Client: The target is the molybdopterin synthase sulfur carrier subunit from Candidatus Marsarchaeota group 2.

Target sequence: MKVTVRYFARLREMLGKSSDEFELEDSSTIMDLLNLLSTRYPNLKSAVFENDGKTLKKIYQVLVSGQHVSEPNRKLHDGDIVAILPPVAGG

Starting nanobody: QVQLQESGGGLVQAGGSLRLSCAASGNISSINSVGWYRQAPGKEREFVAGILSRNTYYADSVKGRFTISRDNAKNTVYLQMNSLKPEDTAVYYCAANVAGAPGLYWGQGTQVTVSS

The predicted pose of the binder on its target:
């Protein structure tokens, strides 16, 4: 399946890009994607995960095709757009 | 802690193939995913390929030519490099995404040299 990841604000600036596409196994979860991203972008790991390397920092939000996701084991589907929203300054 | 040992680098003519190995030891159950990076002289280290379970991801410059794979029985990740070009010349590093660590664990690297 194909999944698009979108990066905003500090994450977009840190990575120097606004989006990526991944081809994933059909049973892949949001956590699988986040772990793969952490291997792809080492600076992302320290920025968005707690020290356990598996738990997102509470200040980050993950949306899948516009819907807020609270379950990291939720499966992804073909054409999903995963947005990683960093903390908003000044808000 | 995790130790990574790369092997399989060397000198090869353009169009040739090499297979790199990354053997993992230590607390291997804590490894979430493994990737390959490379650094050419005078350039920044760049991502090449990554694997998590059966999911694979490749940099655009190597897609279709390189294949990352894993042998769980040997705790080893491979990078099969086909159709090698002189611009693939670099030190190749294995990297592990380990639970509980703030960054990646890196191997010492293996040199790949592709002559024209």
């Amino acid at each position: 399946m194909k999944v698009t990841v979108r990066y905003f604000a500090r994450l977009r600036e840190m990575l120097g890009k606004s989006s990526d596409e991944f081809e994933l196994e059909d049973s892949s979860t949001i956590m699988d994607l986040l772990n793969l991203l952490s291997t792809r972008y080492p600076n992302l790991k320290s920025a968005v995960f707690e020290n356990d390397g598996k738990t997102l920092k509470k200040i980050y939000q993950v949306l899948v095709s516009g819907q807020h996701v609270s379950e990291p084991n939720r499966k992804l589907h073909d054409g999903d757009i995963v947005a990683i929203l960093p903390p908003v300054a000044g808000g | 802690q995790v130790q990574l040992q790369e092997s399989g680098g060397g000198l090869v003519q353009a169009g040739g193939s090499l297979r790199l190995s990354c053997a993992a030891s230590g607390n291997i159950s804590s490894i979430n995913s493994v990737g390959w990076y490379r650094q050419a002289p005078g350039k920044e280290r760049e991502f090449v390929a990554g694997i998590l379970s059966r999911n694979t991801y490749y940099a655009d410059s190597v897609k279709g030519r390189f294949t990352i794979s894993r042998d769980n029985a040997k705790n080893t990740v491979y990078l099969q490099m086909n159709s090698l070009k002189p611009e693939d010349t670099a030190v190749y590093y294995c990297a592990a995404n380990v639970a509980g660590a703030p960054g990646l664990y890196w191997g010492q690297g293996t040199q790949v040299t592709v002559s024209s």

Consultant: All structures and binding outcomes here are computational estimates, not measurements.

Client: With the starting nanobody as the template, is the S33R candidate predicted to be the better binder?

Consultant: No, it is predicted to be far worse. S33 in CDR1 hydrogen-bonds to target T39, and with arginine no reliable complex emerges. The long side chain probably lacks room against that helix.

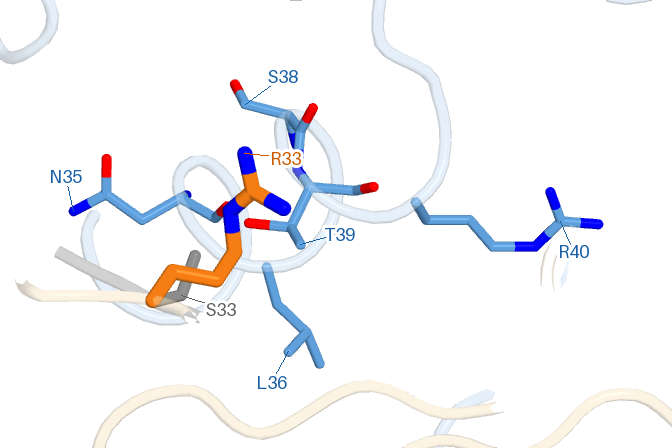
Binder edit S33R overlaid on the template near target N35 and T39, with the old side chain gray, the new orange and target residues blue. Dashes in these pictures mark polar contacts in a single prediction; only those that persist from model to model count as bonds in the text.

Client: Do S33G, I51L and P102L together compromise recognition of the target?

Consultant: Yes, predicted recognition suffers, and the binder's placement becomes uncertain. In the template, I51 makes no steady contact and P102 only grazes target K45 and S46. Glycine removes the hydroxyl that bonds to target T39, a plausible but unisolated cause.

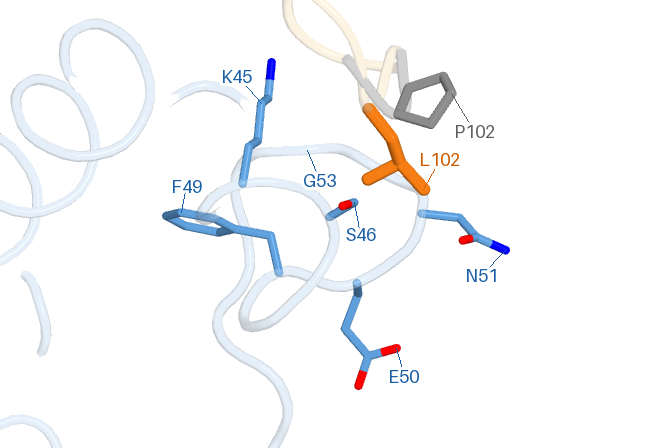
Binder edit P102L near target K45, S46 and N51.

Client: Does the candidate with I51V, A99D and L104D lose affinity?

Consultant: Yes, predicted affinity falls. Position 51 still has no steady contact, while CDR3's D99 and D104 form salt bridges with target K54 and K45. However, packing on target P42 and contacts with target N35 disappear, and the new charge pairs may not repay those losses.

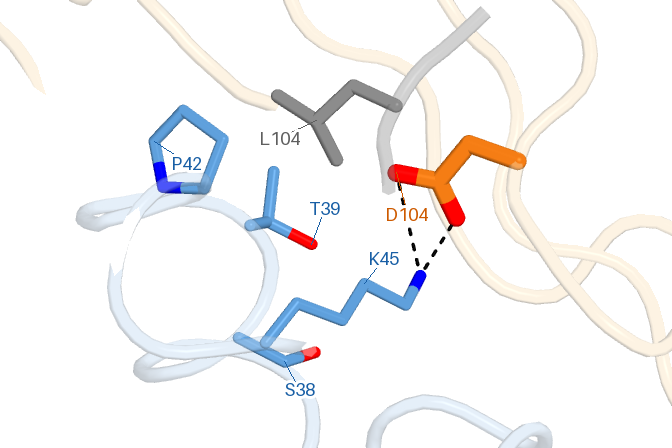
Binder edit L104D near target P42 and K45.

Client: True or false: combining N32G, S33D and L104W would outperform the template.

Consultant: False, it is expected to fall far short. The original residues touch target N35, T39 and P42, respectively. With all three changed and no dependable structure, the blame cannot be assigned.

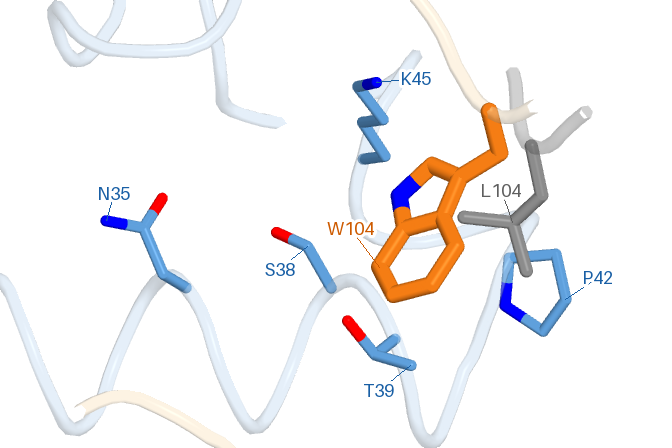
Binder edit L104W overlaid on the template near target P42 and K45.

Client: Would swapping the template for the P102L candidate improve our hit?

Consultant: No, it's a lateral change in the predictions. Leucine rests against target S46 and N51, where proline made little contact, but binder G103 loses its backbone bond to target K45. The effects may cancel.

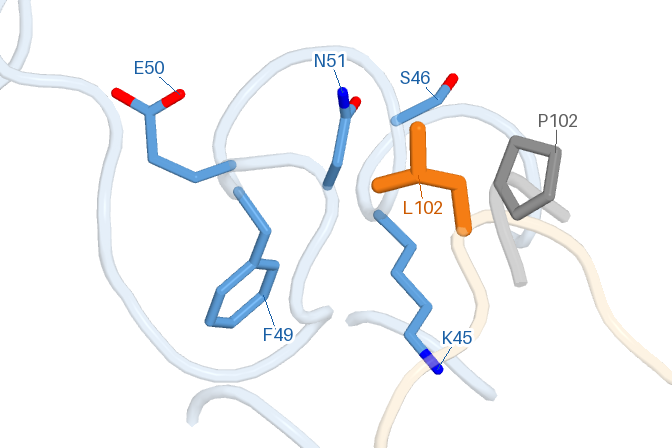
Binder edit P102L beside target S46 and N51.

Client: Is R54L predicted to give a better binder?

Consultant: No, a comparable one. Either side chain at this CDR2 position lies against target E25, and binder N97 gains a bond to target T39. The positive charge appears dispensable.

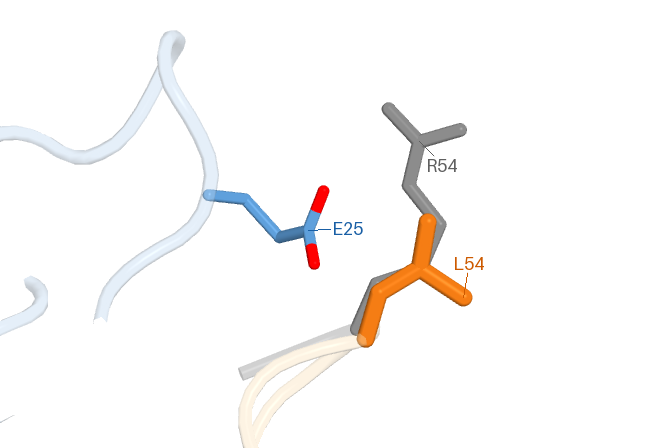
Binder edit R54L beside target E25.

Client: Does N32H compromise recognition?

Consultant: No, modelled recognition is unaffected. Histidine in CDR1 sits against target N35 as asparagine does, suggesting some tolerance for size here.

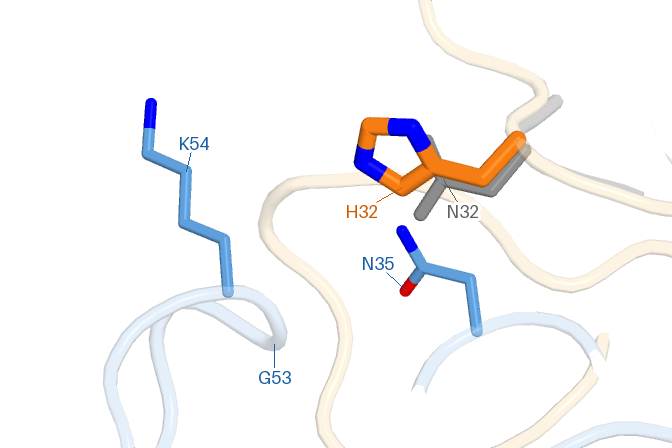
Binder edit N32H near target N35, G53 and K54.

Client: Does the Y57F candidate lose affinity?

Consultant: No, it gains predicted affinity and becomes the template. The CDR2 ring keeps target L36 and R40 as neighbours while trading target F22 for T39. Tyrosine's hydroxyl had no hydrogen bond to the target, so removing it may make the ring easier to bury.

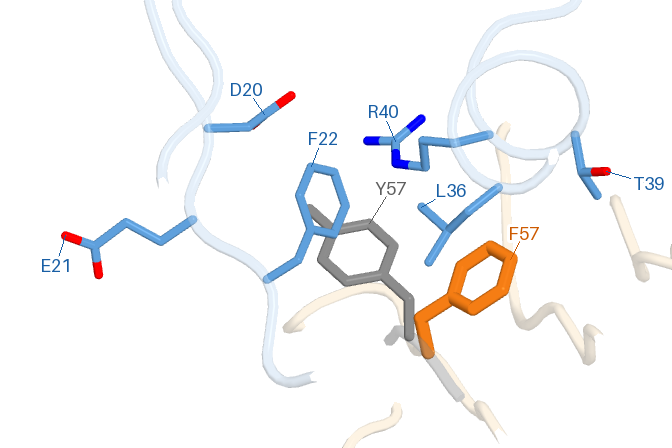
Binder edit Y57F among target F22, L36, T39 and R40.

Client: True or false: adding N55F would outperform this template.

Consultant: False, it is predicted to underperform. N55 in CDR2 hydrogen-bonds to target S28 and the backbone of target E25. Phenylalanine offers only packing, against target E23, L24 and L36, and a rigid nonpolar ring may suit this partly acidic edge poorly.

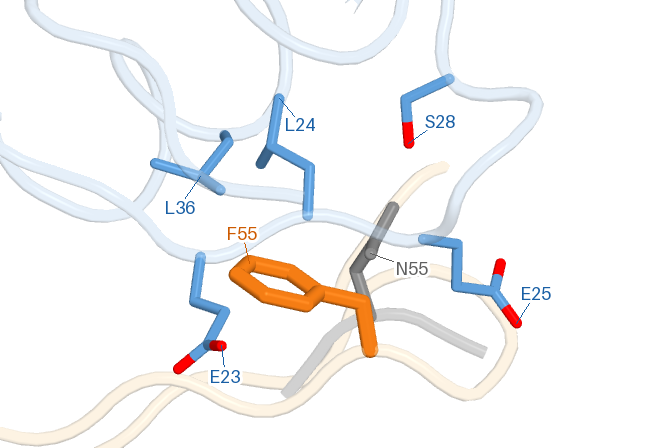
Binder edit N55F near target L24, E25 and S28.

Client: Would switching to the L52Q candidate improve our hit?

Consultant: Yes, it's a predicted improvement, and the edit is kept. Glutamine preserves this CDR2 position's packing against target D32, N35 and L36 and adds a hydrogen bond to that aspartate. Binder S33 also gains a bond to the backbone of target N35. A polar tip seems to suit this helix face.

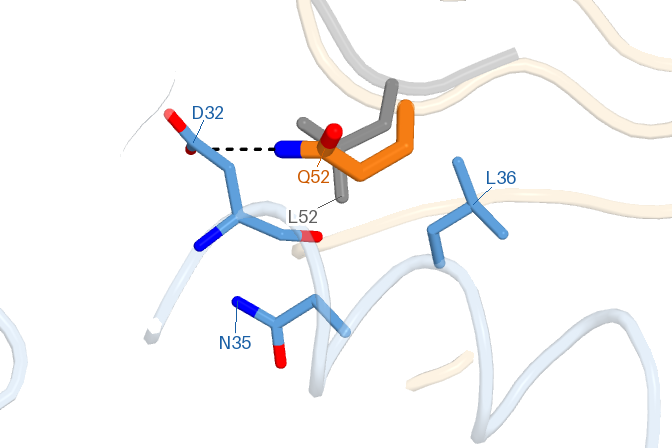
Binder edit L52Q against target D32, N35 and L36.

Client: Is the candidate with S33L, G103Y and L104Y predicted to bind better?

Consultant: No, far worse, with no trustworthy placement. In the template, S33 bonds to target N35 and T39, G103 bonds to target K45, and L104 meets target P42. Every replacement is bulkier, so crowding is plausible.

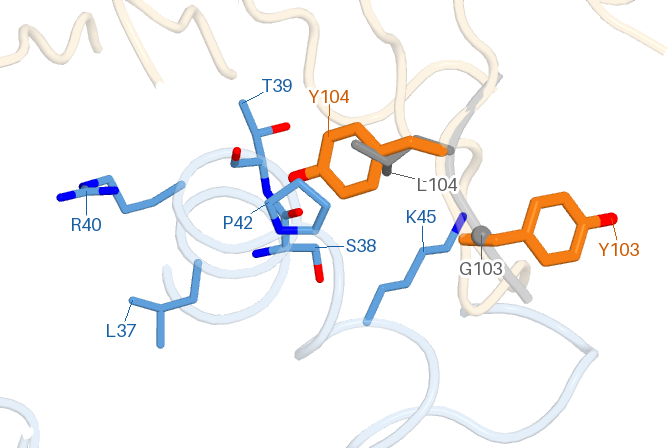
Binder edits G103Y and L104Y overlaid on the template near target P42 and K45.

Client: Does N55K compromise recognition?

Consultant: No, predicted recognition holds level, so the template stays. Lysine gives up asparagine's hydrogen bonds and lies along target E23, L24 and E25. Those bonds therefore seem replaceable, perhaps because a flexible, positive side chain suits the acidic neighbours.

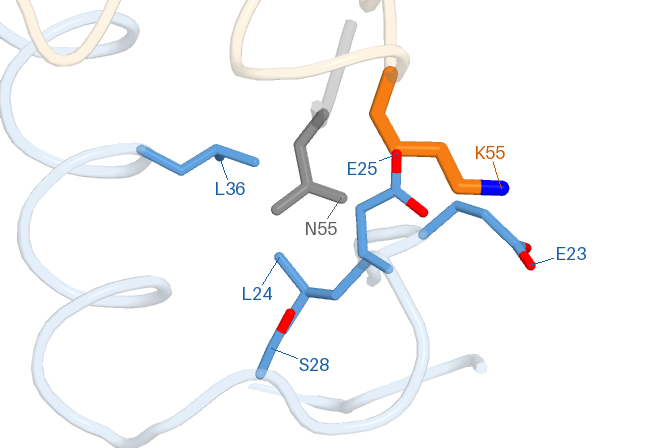
Binder edit N55K near target E23, L24 and E25.

Client: Does combining R54H, N55D and G100L cost affinity?

Consultant: Yes, computed affinity drops. H54 keeps contact with target E25, but D55 puts a negative charge beside that glutamate. L100 loses glycine's backbone bond to target D52. Either repulsion or the lost bond could contribute.

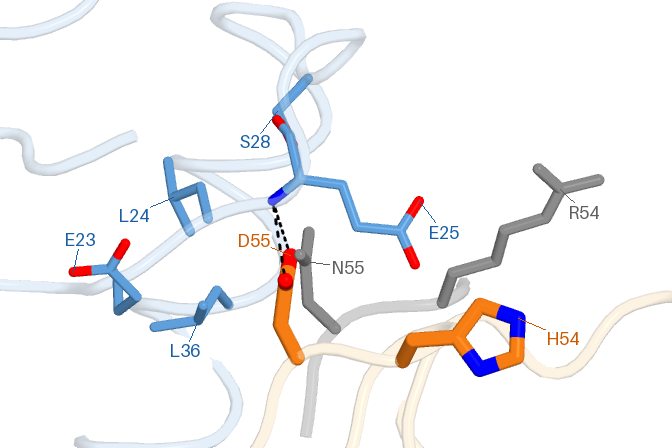
Binder edits R54H and N55D near target E25 and S28.

Client: True or false: V34W, G35L and F57D together would beat the template.

Consultant: False, predicted binding is far weaker, and no convincing complex forms. V34 and G35 in CDR1 only skim target T39, while F57 nestles against target L36, T39 and R40. Both the added bulk and the exchange of a ring for a charge are suspects.

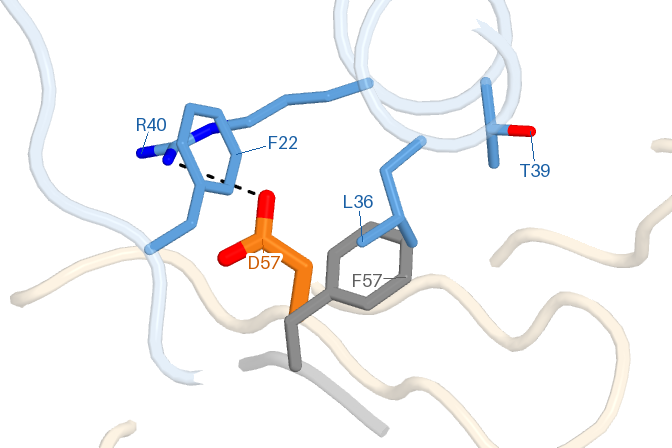
Binder edit F57D near target L36, T39 and R40.

Client: Would adopting G35F, R54K and F57L improve our hit?

Consultant: No, it's a large predicted setback. The binder sits differently, with F35 against target F8 and P86, L57 against target F8 and A83, and its K54 without a steady partner. These contacts describe another site and don't reveal which edit disrupts the original fit.

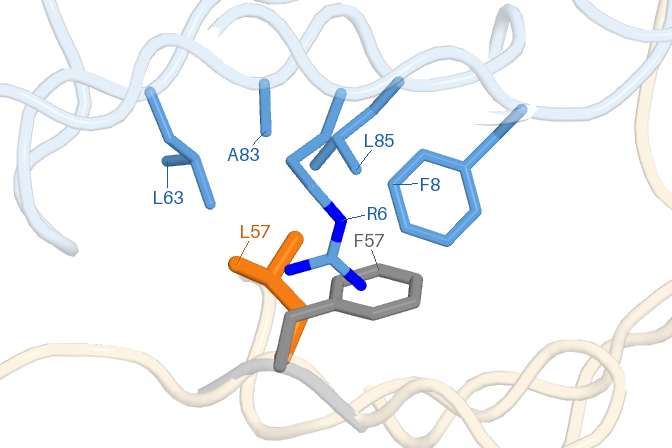
Binder edit F57L near target F8 and A83, with the template overlaid on the candidate.

Client: Is the candidate with F57H, A101L and P102S predicted to be better?

Consultant: No, it is comparable and isn't carried forward. H57 retains ring packing on target L36 and R40, L101 keeps the backbone bond to target K45, and S102 makes only glancing contact. Those preserved roles may explain the tie.

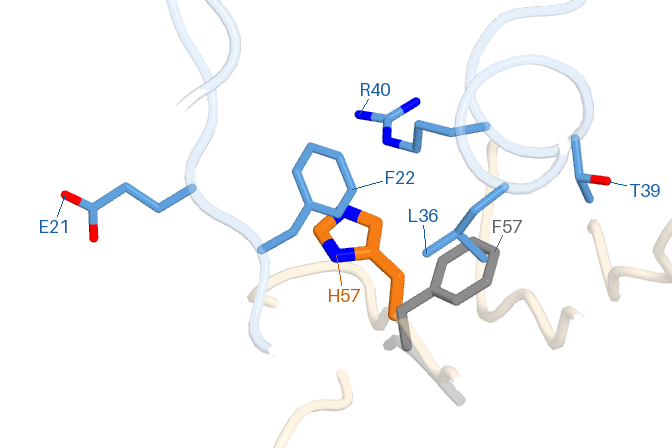
Binder edit F57H near target F22, L36 and R40.

Client: Does G35F alone compromise recognition?

Consultant: Yes, severely in the predictions. Glycine only brushes target T39, yet phenylalanine leaves the binder without a credible placement. The ring probably crowds that helix or distorts the nanobody, so a residue with little contact can still matter greatly.

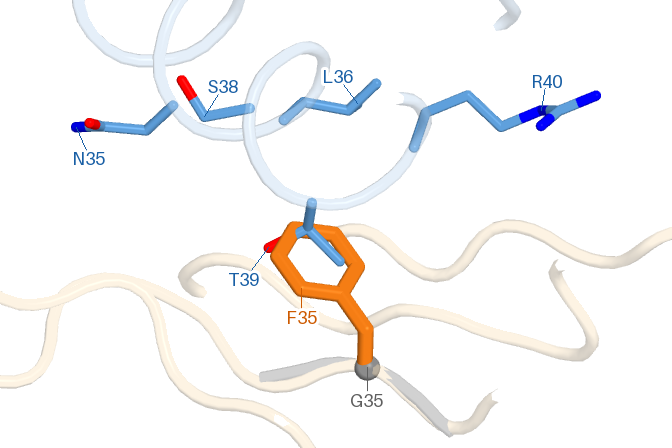
Binder edit G35F overlaid on the template near target T39 and R40.

Client: Does the candidate with V98N, A99S and A101S lose affinity?

Consultant: No, it gains predicted affinity and becomes the template. In CDR3, positions 98 and 101 keep their backbone bonds to target K45, while 99 goes from grazing target D52 to resting against target K54. Neutral polar side chains may suit this charged region, but no single edit can take the credit.

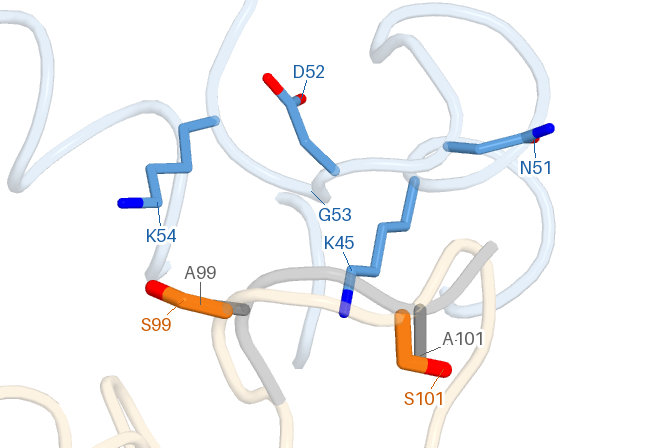
Binder edits A99S and A101S near target K45, D52 and K54.

Client: True or false: G103T would outperform the template.

Consultant: False, the two are predicted to tie, so glycine stays. Threonine loses the backbone bond to target K45, while binder L104 gains contact with that lysine, possibly compensating.

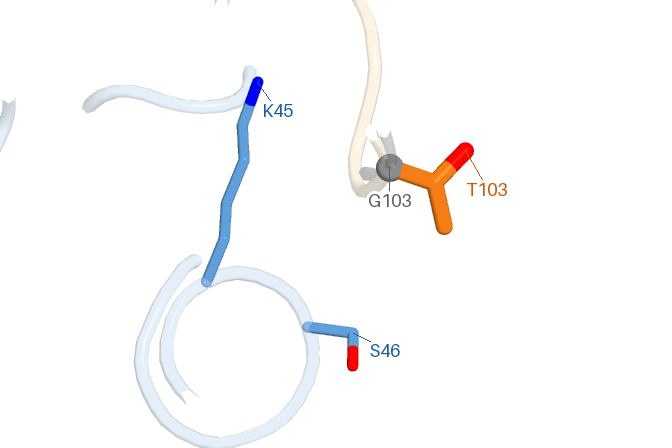
Binder edit G103T near target K45 and S46.

Client: Which design is best overall?

Consultant: The one carrying L52Q, Y57F, V98N, A99S and A101S, which is predicted to bind far better than the start.

Its sequence: QVQLQESGGGLVQAGGSLRLSCAASGNISSINSVGWYRQAPGKEREFVAGIQSRNTFYADSVKGRFTISRDNAKNTVYLQMNSLKPEDTAVYYCAANNSGSPGLYWGQGTQVTVSS

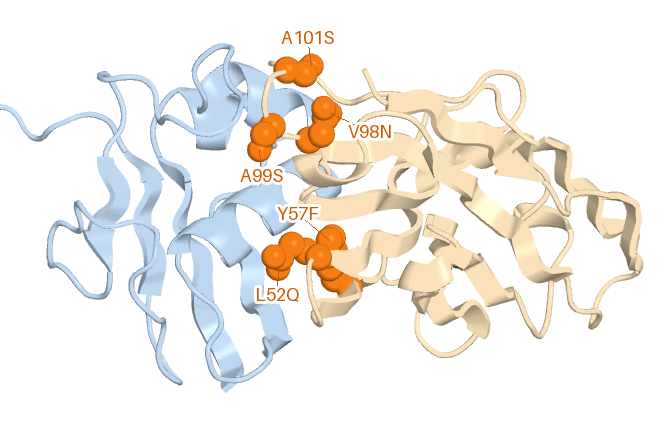
The whole final complex, with the target pale blue, the binder pale orange and side chains that differ from the start as orange spheres.

Client: What does this target want from a binder?

Consultant: The predictions favor a close fit against the target helix bearing D32, N35, L36, T39 and R40. On the binder, that means serine at 33, glycine at 35, a side chain that both packs and hydrogen-bonds at 52, and a ring at 57, preferably phenylalanine. Framework Y37 and F47 also meet this helix, though neither is varied.

They also favor a CDR3 whose backbone bonds to target K45 and D52, with neutral polar residues at 98, 99 and 101 as a set, and L104 against target P42. Binder positions 32, 54, 102 and 103 tolerate some change, and 55 accepts asparagine or lysine.

The predictions argue against bulk at binder positions 33 and 35 and phenylalanine at 55. Aspartate at 33, 55, 57, 99 or 104 appears only in unfavorable combinations, so that warning is less certain, but new salt bridges clearly don't guarantee stronger predicted binding.